# Fitting a nanobody to a periplasmic polysaccharide export protein

The surface covered by this nanobody lay across several strands and neighbouring loops of its target, a periplasmic protein involved in polysaccharide export. It mixed valines and isoleucines with polar and charged side chains, many of them glutamates. All the structures and binding outcomes here came from computation, and none was measured.

The target sequence, possibly a single domain of the protein: MTRIVEDEVPGDGHEWRYYRKRPVVIQAAKVRQRVEVETREGTVVAEPGDYLLIGVEGEVYPCDADIFEKTYDRVVRS

The starting nanobody: QVQLQESGGGLVQAGGSLRLSCAASGILLSENLLAWYRQTPGKQRERIAIITKLETTIYVDSVKGRFTISRDDAKNTMYLQMNSLIPEDTAVYYCNLDELTEDDAEEFWGRGTQVTVSS

The two are predicted to dock like this:
């Protein structure tokens, strides 16, 4: 697959570039019941059927099941 | 040469308290996802408490309000403060660390420490 590298998008004085985000491994769980988690930035809520994610920097956030299932694959631990 | 060593388990009467410790060598606890698990005979291990790199904590309902996970980065040690213990808390408790990188995940476990709560 050919990666796209482009010059800046015109029009606003900024140097816009296309980037590809490096992949990371995270933990997630599909929640069975409403979960509330207190974080530095406030309470994070995950509704039943959605996923609760823990990012590599320790951030906690919810994700809709449909979005999660389109964007994540299960990883086998080494 | 990663090692996790639990301590602080033992026998305690219902209503009592214990503090479990997990000392680590060969890896920094502050840089990783940490958890306490417990296991009773005939059941699978249950993850009961998590502390993230940013010190966000997550608990299962059965221990919420009674148990507190914490981390002392200077000592490279994780704790589980267990209050208001009940006989159902009787289990082997395990210290756990998940090391996540760009393309890999690796688990480290302690040997476990027995907690017995008598009625």
């Amino acid at each position: 697959m050919t990666r796209i590298v482009e010059d800046e998008v015109p029009g606003d004085g900024h140097e816009w570039r296309y980037y590809r985000k490096r992949p990371v491994v995270i933990q997630a769980a599909k929640v069975r019941q409403r979960v509330e988690v207190e974080t530095r930035e406030g309470t994070v809520v995950a509704e039943p059927g959605d996923y609760l994610l823990i990012g590599v920097e320790g951030e906690v956030y919810p994700c809709d099941a449909d979005i999660f299932e389109k964007t994540y694959d299960r990883v086998v631990r080494s | 040469q990663v090692q996790l060593q639990e301590s602080g388990g033992g026998l305690v009467q219902a209503g009592g308290s214990l503090r479990l410790s997990c000392a680590a060598s060969g890896i920094l606890l502050s840089e990783n996802l940490l958890a306490w698990y417990r296991q009773t005979p005939g059941k699978q291990r249950e993850r009961i408490a998590i502390i993230t790199k940013l010190e966000t904590t997550i608990y299962v309902d059965s221990v919420k309000g009674r148990f507190t996970i914490s981390r002392d980065d200077a000592k490279n040690t994780m704790y589980l403060q267990m209050n208001s213990l009940i006989p159902e808390d009787t289990a082997v408790y395990y210290c756990n660390l998940d090391e996540l990188t760009e393309d890999d995940a690796e688990e480290f476990w302690g040997r476990g420490t027995q907690v017995t709560v008598s009625s």

Numbering runs sequentially along each chain and follows no antibody scheme. Every swap was made in the binder.

At the start, the binder's CDR2 lay over target Val37, Ile54 and the stretch from Glu57 to Val60. Binder Leu33, Arg47 and Asp98 converged on target Gln27, while CDR3 reached to target Val25, Arg77 and Ser78.

## Step 1: Leu54Thr + Glu102Val

Leu54, in CDR2, rested against target Glu57, Gly58 and Glu59, while Glu102, in CDR3, only brushed the target loop from Arg22 to Val25. With threonine and valine in their places, the design ranked lower than the start. It had no reliably predicted binding position, so its contacts could not be read. Threonine may have been too short to cover the same surface as leucine.

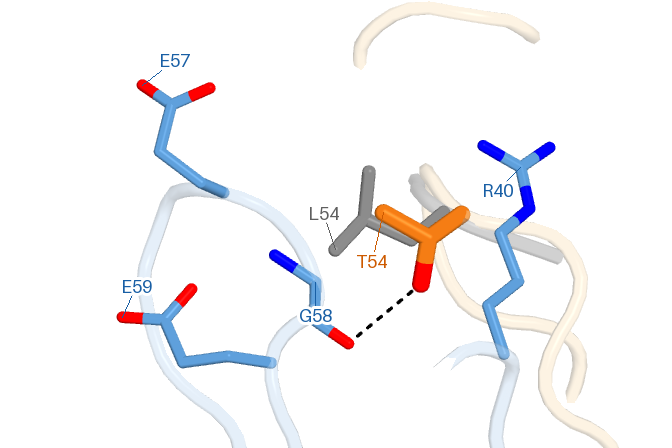
Leu54Thr beside target Arg40, Glu57, Gly58 and Glu59, with the old side chain gray, the new one orange and target residues blue. Each close-up shows one of several predicted models, with close polar atoms joined by dashes; the description keeps to bonds found in a majority of the models.

## Step 2: Thr52Val + Leu54Ser + Glu106Arg

This step shortened Leu54 further and also changed Thr52, which sat against target Ile54 and Gly58 and hydrogen-bonded to the Gly58 backbone. Glu106, in CDR3, had no consistent partner. The variant ranked lower, and its placement was uncertain. Valine has threonine's shape without the hydroxyl, so a lost hydrogen bond was one plausible cost, and lost leucine packing another.

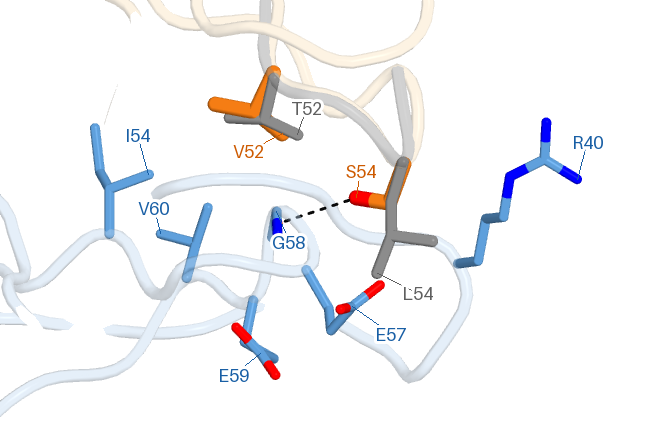
Leu54Ser and Thr52Val with target Ile54 and Glu57 to Val60.

## Step 3: Thr56His + Asp104Met

Thr56, in CDR2, leaned on target Val60, and Asp104, in CDR3, hydrogen-bonded to target Ser78. Replacing both gave a design that ranked lower, with no dependable model of the complex. A polar ring may have suited the valine surface poorly, and methionine is a weak substitute for a hydrogen-bonding carboxylate.

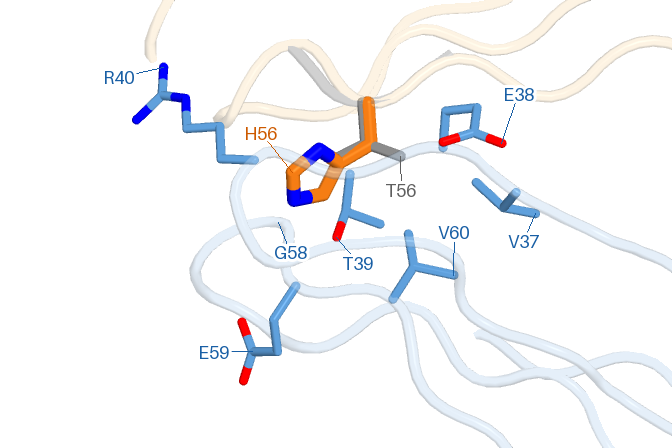
Thr56His near target Val37, Thr39 and Val60.

## Step 4: Lys53Thr + Asp104Asn

Lys53, in CDR2, lay along target Glu57 and formed a salt bridge with it. Its charge was removed together with that of Asp104, the partner of target Ser78. The pair ranked lower and could not be placed with confidence. Losing the salt bridge was a likely contributor, though the two swaps were not separated.

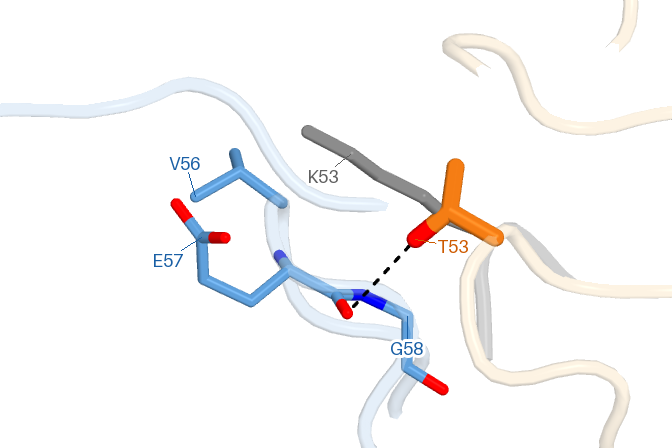
Lys53Thr beside target Val56, Glu57 and Gly58.

## Step 5: Thr52Leu + Thr56Phe + Glu102Tyr

Larger side chains replaced Thr52 at target Ile54 and Gly58, Thr56 at target Val60, and the lightly engaged Glu102. The result ranked lower, without a clear binding mode. Leucine could not supply the hydroxyl's bond to the target backbone, and the added bulk may have crowded CDR2.

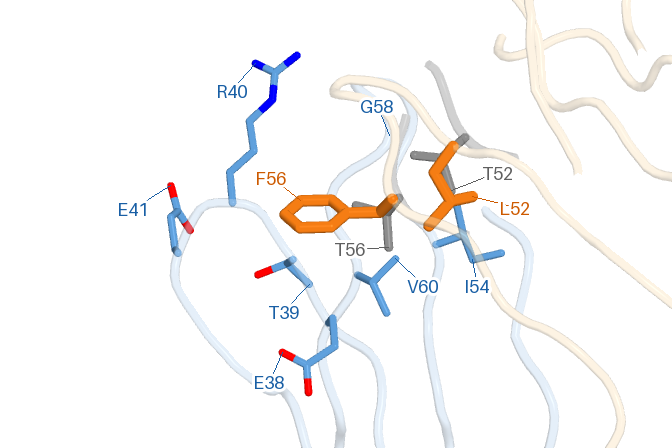
Thr56Phe and Thr52Leu, overlaid on the earlier design's pose, with target Thr39, Ile54, Gly58 and Val60.

## Step 6: Thr56Pro + Thr101Asp

Proline took over from Thr56 beside target Val60, and aspartate replaced Thr101, a CDR3 residue that skimmed target Val24 and Val25. This design ranked lower than the start, and its docking was unresolved. Proline restricts the backbone and removes an amide hydrogen, which could have distorted CDR2.

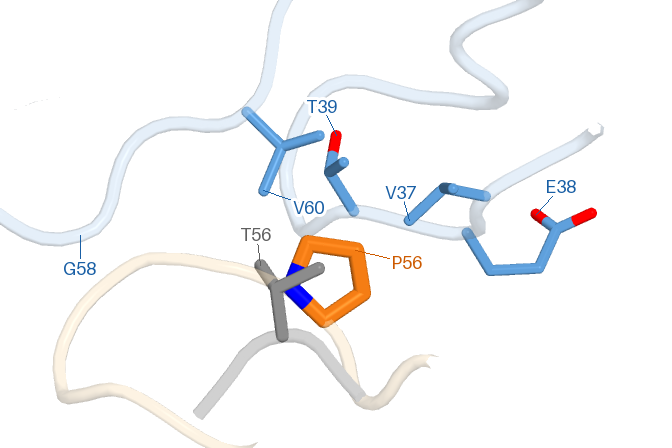
Thr56Pro, overlaid on the earlier design's pose, near target Val37, Thr39 and Val60.

## Step 7: Leu54Glu + Glu102Ala

Leu54, lying across target Glu57 to Glu59, became an acid, while Glu102 was trimmed at the edge of the target's Arg22 to Val25 loop. The variant ranked lower and gave no trustworthy complex. A carboxylate placed next to target glutamates would probably have been repelled.

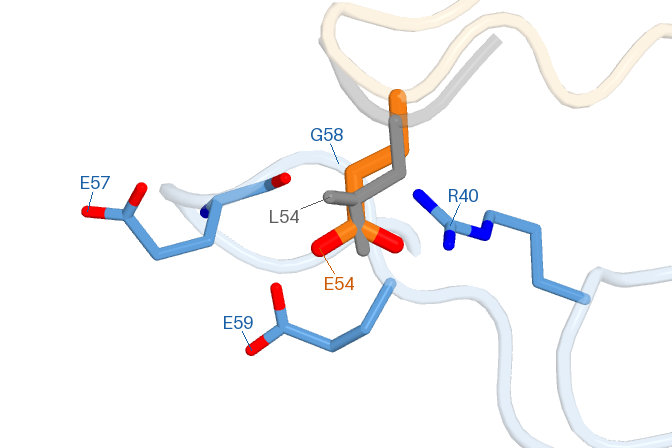
Leu54Glu beside target Arg40, Glu57, Gly58 and Glu59.

## Step 8: Ile50Thr + Thr56Ile

Within CDR2, Ile50 contacted target Ile54 and Thr56 contacted target Val60. Exchanging their residue types produced a design that ranked higher, and both swaps were carried forward in the best design so far.

Ile56 now packed against target Thr39 and Glu59 as well as Val60, whereas Thr50 only grazed target Ile54. Isoleucine keeps threonine's branched shape while adding nonpolar surface, so it may have filled this site in a way that histidine, phenylalanine and proline could not. Neither swap was tested alone, however.

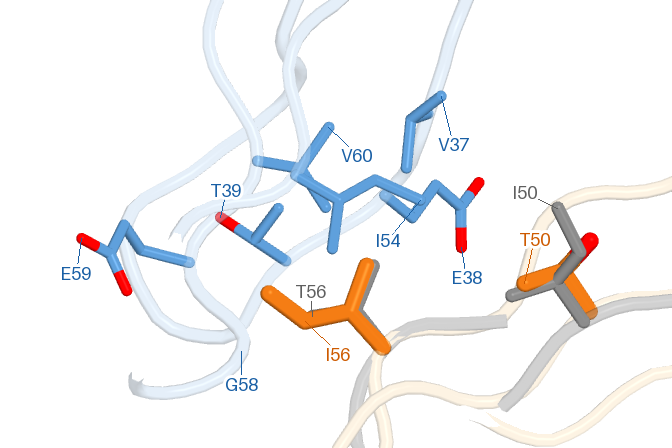
Thr56Ile and Ile50Thr with target Thr39, Ile54, Glu59 and Val60.

## Step 9: Leu33Met + Ile58Leu

Two conservative swaps changed Leu33, a CDR1 residue resting on target Gln27 and Ile54, and Ile58, a CDR2 residue against target Val37. The design ranked lower than the best design so far. Both new side chains kept the same partners, so the contacts did not explain the drop.

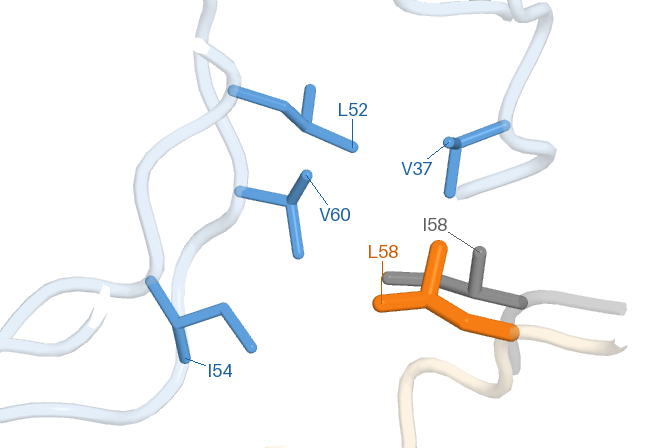
Ile58Leu among target Val37, Leu52, Ile54 and Val60.

## Step 10: Leu33Phe + Ile58Glu

At the same positions, a ring replaced the leucine on target Gln27 and Ile54, and an acid replaced the isoleucine on target Val37. This time the design ranked far lower, with no credible placement. Burying a charge against nonpolar side chains was probably costly, and phenylalanine may have been too large for its site.

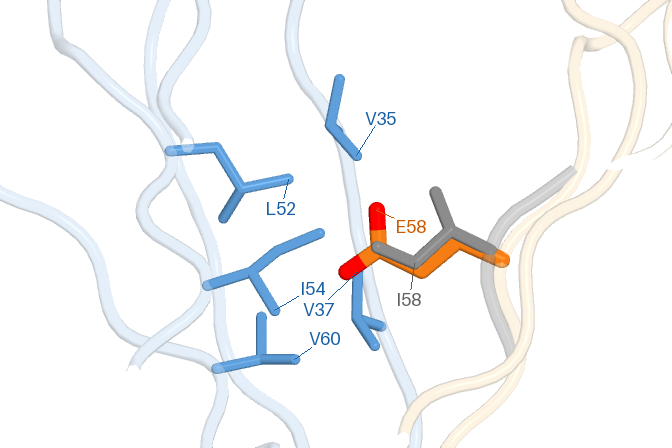
Ile58Glu, overlaid on the earlier design's pose, with target Val37, Leu52, Ile54 and Val60.

## Step 11: Asp98Ser + Glu102Gly

Both swaps shortened CDR3 side chains: Asp98 hydrogen-bonded to target Gln27, and Glu102 made only glancing contact with target Arg22 to Val25. The variant ranked higher and became the best design so far.

Ser98 kept the bond to target Gln27, and Gly102 formed a backbone-to-backbone hydrogen bond with target Val25. In exchange, binder Thr101 gave up its own backbone bond to Val25, and binder Leu100 lost its packing on target Ile26. Glycine's flexibility may have let the loop settle differently along the target backbone, although serine could also have contributed.

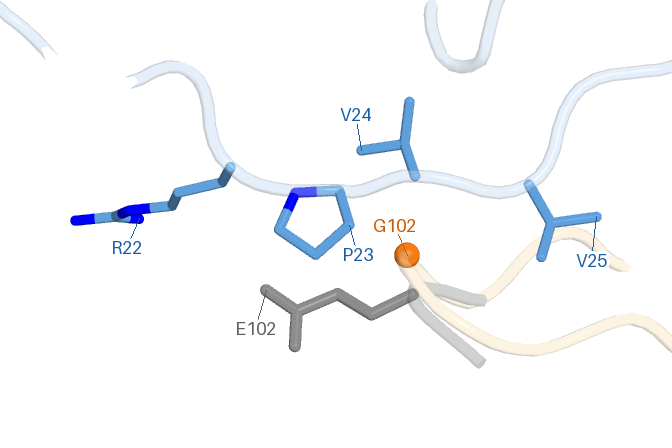
Glu102Gly beside target Arg22, Pro23, Val24 and Val25.

## Step 12: Leu33Gly + Ile58Pro

Leu33 still lay on target Gln27 and Ile54, and Ile58 by now nestled among target Val37, Leu52 and Val60. With glycine and proline there, the design ranked far lower, and its binding position was undefined. The swaps probably stripped away central hydrophobic packing and may also have disturbed the nanobody's backbone.

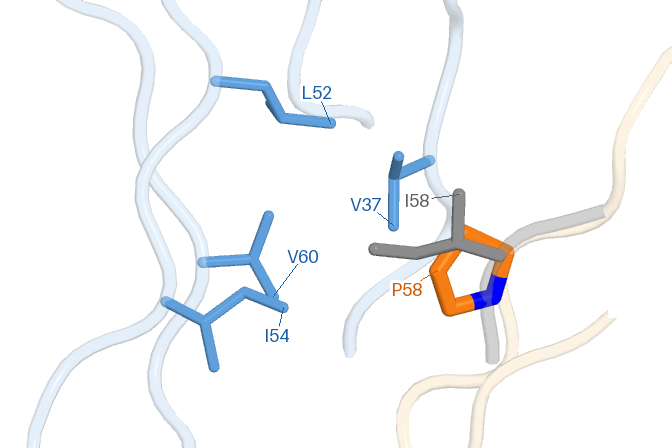
Ile58Pro, overlaid on the earlier design's pose, with target Val37, Leu52, Ile54 and Val60.

## Step 13: Ile58Arg + Asp104Glu

Arginine replaced Ile58 on the target's Val37, Leu52 and Val60 patch. Asp104, now salt-bridged to target Arg77, was lengthened by one carbon. The combination ranked far lower and yielded no reliable geometry. Since glutamate preserved the charge at position 104, arginine on a nonpolar patch was the likelier cause.

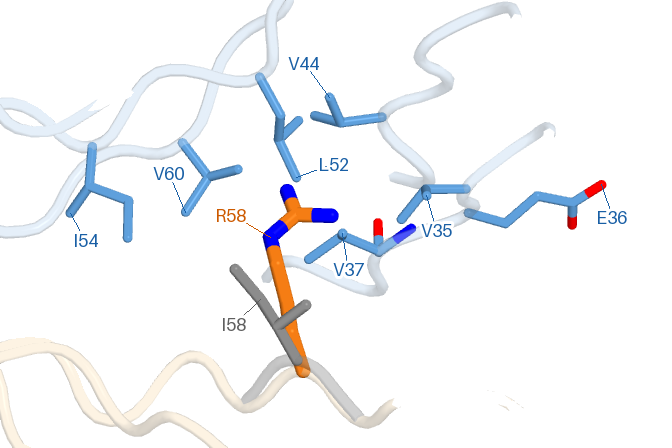
Ile58Arg, overlaid on the earlier design's pose, near target Val37, Leu52, Ile54 and Val60.

## Step 14: Leu54Thr + Leu100Phe

Leu54 covered target Glu57 to Glu59, while Leu100, in CDR3, sat loosely near target Val25 to Gln27, Gly55 and Val56. Shrinking the first and enlarging the second left the design ranked lower.

Phe100 packed against target Val25, Ile26 and Gln27, and Thr54 hydrogen-bonded to the backbone of target Gly58. But the leucine's packing at position 54 was gone, and binder Thr52 no longer pressed on target Ile54. These CDR2 losses may have outweighed the new contacts.

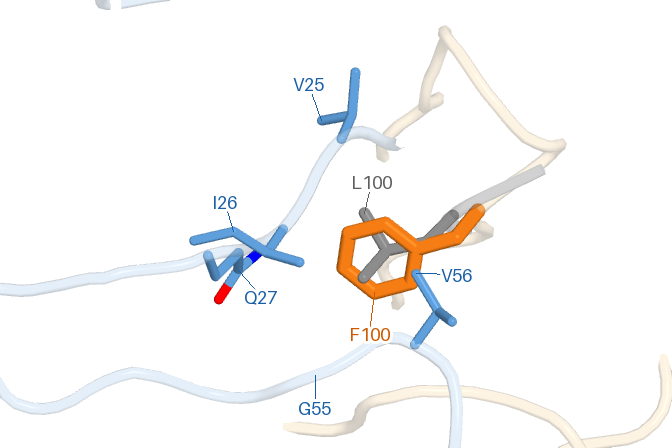
Leu100Phe with target Val25, Ile26, Gln27, Gly55 and Val56.

## Step 15: Thr52Phe + Leu54Asn + Ile56Phe

Three CDR2 residues changed together: Thr52 at target Ile54 and Gly58, Leu54 at target Glu57 to Glu59, and Ile56 at target Thr39 and Val60. The design ranked far lower, and no convincing complex emerged. The rings probably overfilled a close-fitting surface, while the Thr52 hydroxyl and the leucine's nonpolar bulk were both removed.

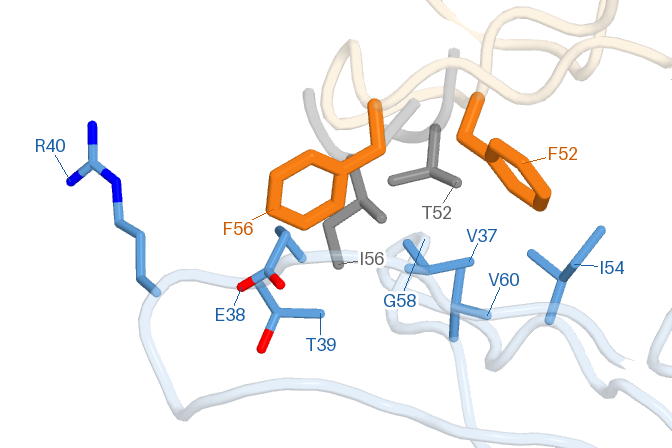
Ile56Phe and Thr52Phe with target Thr39, Ile54, Gly58 and Val60.

## Step 16: Asp103Ile + Ala105Ile

In CDR3, Asp103 hardly reached target Pro23 and Val25, and Ala105 was similarly distant from target Val25 and Arg77. With isoleucine at both positions, the design ranked higher and took over as the best design so far.

Ile103 rested on target Pro23, and Ile105 packed against target Val25, Val75 and Arg77. Elsewhere, binder Leu100 settled onto target Val25, and binder Lys53 and Lys64 gained hydrogen bonds to the backbones of target Val56 and Glu36, respectively. Lys53 lost its packing against target Glu57. The gain plausibly came from covering nonpolar surface that the old side chains had left open.

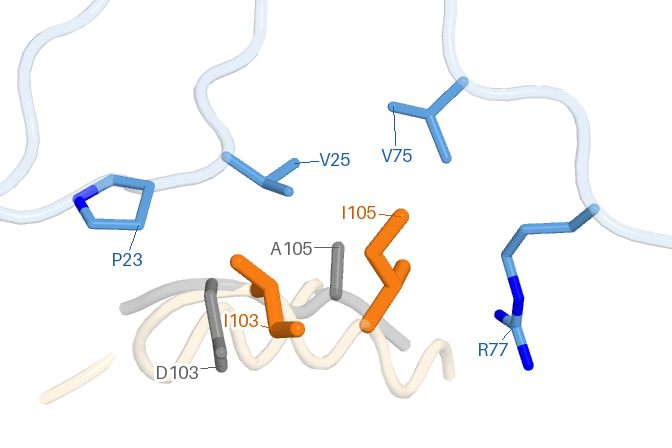
Ala105Ile and Asp103Ile with target Pro23, Val25, Val75 and Arg77.

## Step 17: Thr101Glu + Ile103Glu + Glu106Arg

Thr101 had no lasting target contact, Ile103 lay on target Pro23, and Glu106 just brushed target Arg77. The triple swap ranked higher and was kept.

Glu101 remained free of steady contacts, Glu103 still packed against target Pro23, and Arg106 only grazed target Arg77. Binder Lys53 regained its packing on target Glu57, but contacts at the swapped positions did not explain the improvement. Position 103 evidently did not need isoleucine to meet the proline.

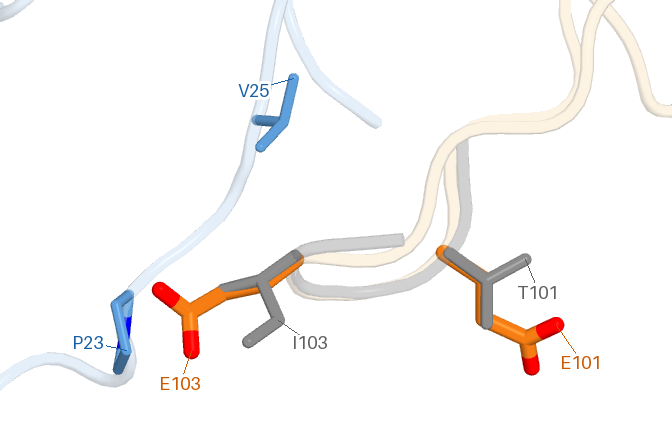
Ile103Glu and Thr101Glu beside target Pro23 and Val25.

## The best design overall

The design from step 17 ranked far higher than the start and had a confidently predicted interface. It carried Ile50Thr + Thr56Ile + Asp98Ser + Thr101Glu + Glu102Gly + Asp103Glu + Ala105Ile + Glu106Arg.

Its sequence: QVQLQESGGGLVQAGGSLRLSCAASGILLSENLLAWYRQTPGKQRERIATITKLEITIYVDSVKGRFTISRDDAKNTMYLQMNSLIPEDTAVYYCNLSELEGEDIREFWGRGTQVTVSS

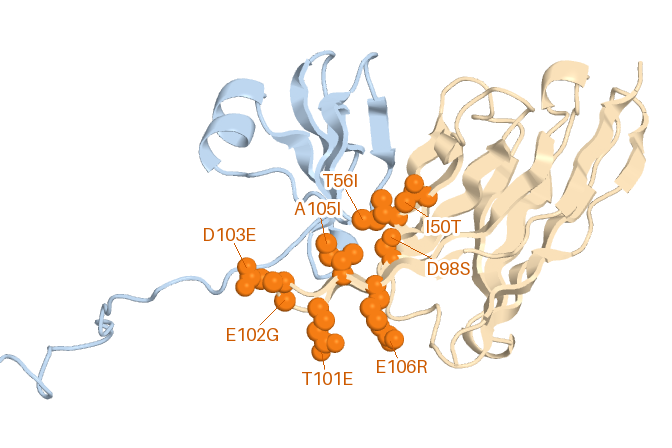
The whole final complex, with the target pale blue, the binder pale orange and side chains that differ from the start as orange spheres.

## What this target wants from a binder

Every step combined swaps, so preferences at single positions remain inferences. The predictions favored branched aliphatic side chains over the target's strands: binder Leu33 on target Gln27 and Ile54, binder Ile56 on target Thr39, Glu59 and Val60, and binder Ile58 on target Val37, Leu52, Ile54 and Val60. Around target Glu57 and Gly58, they favored keeping the binder's Thr52 hydroxyl, Lys53 positive charge and Leu54 packing.

In CDR3, the favored pattern was a small hydrogen-bonding residue at 98, joining framework Arg47 at target Gln27, and glycine at 102 for backbone pairing with target Val25. Binder Leu100 and Ile105 covered the nonpolar surface around that valine, and binder Glu107 paired with target Arg77. Positions 101, 103 and 106 accepted charged side chains.

The predictions disfavored designs with charge or proline at binder position 58, rings or proline at 56, polar residues at 54, or replacements for Leu33, Thr52, Lys53 or Asp104. Overall, they favored preserving the close fit of CDR1 and CDR2 while adding moderately sized nonpolar side chains where the target's surface was only loosely covered.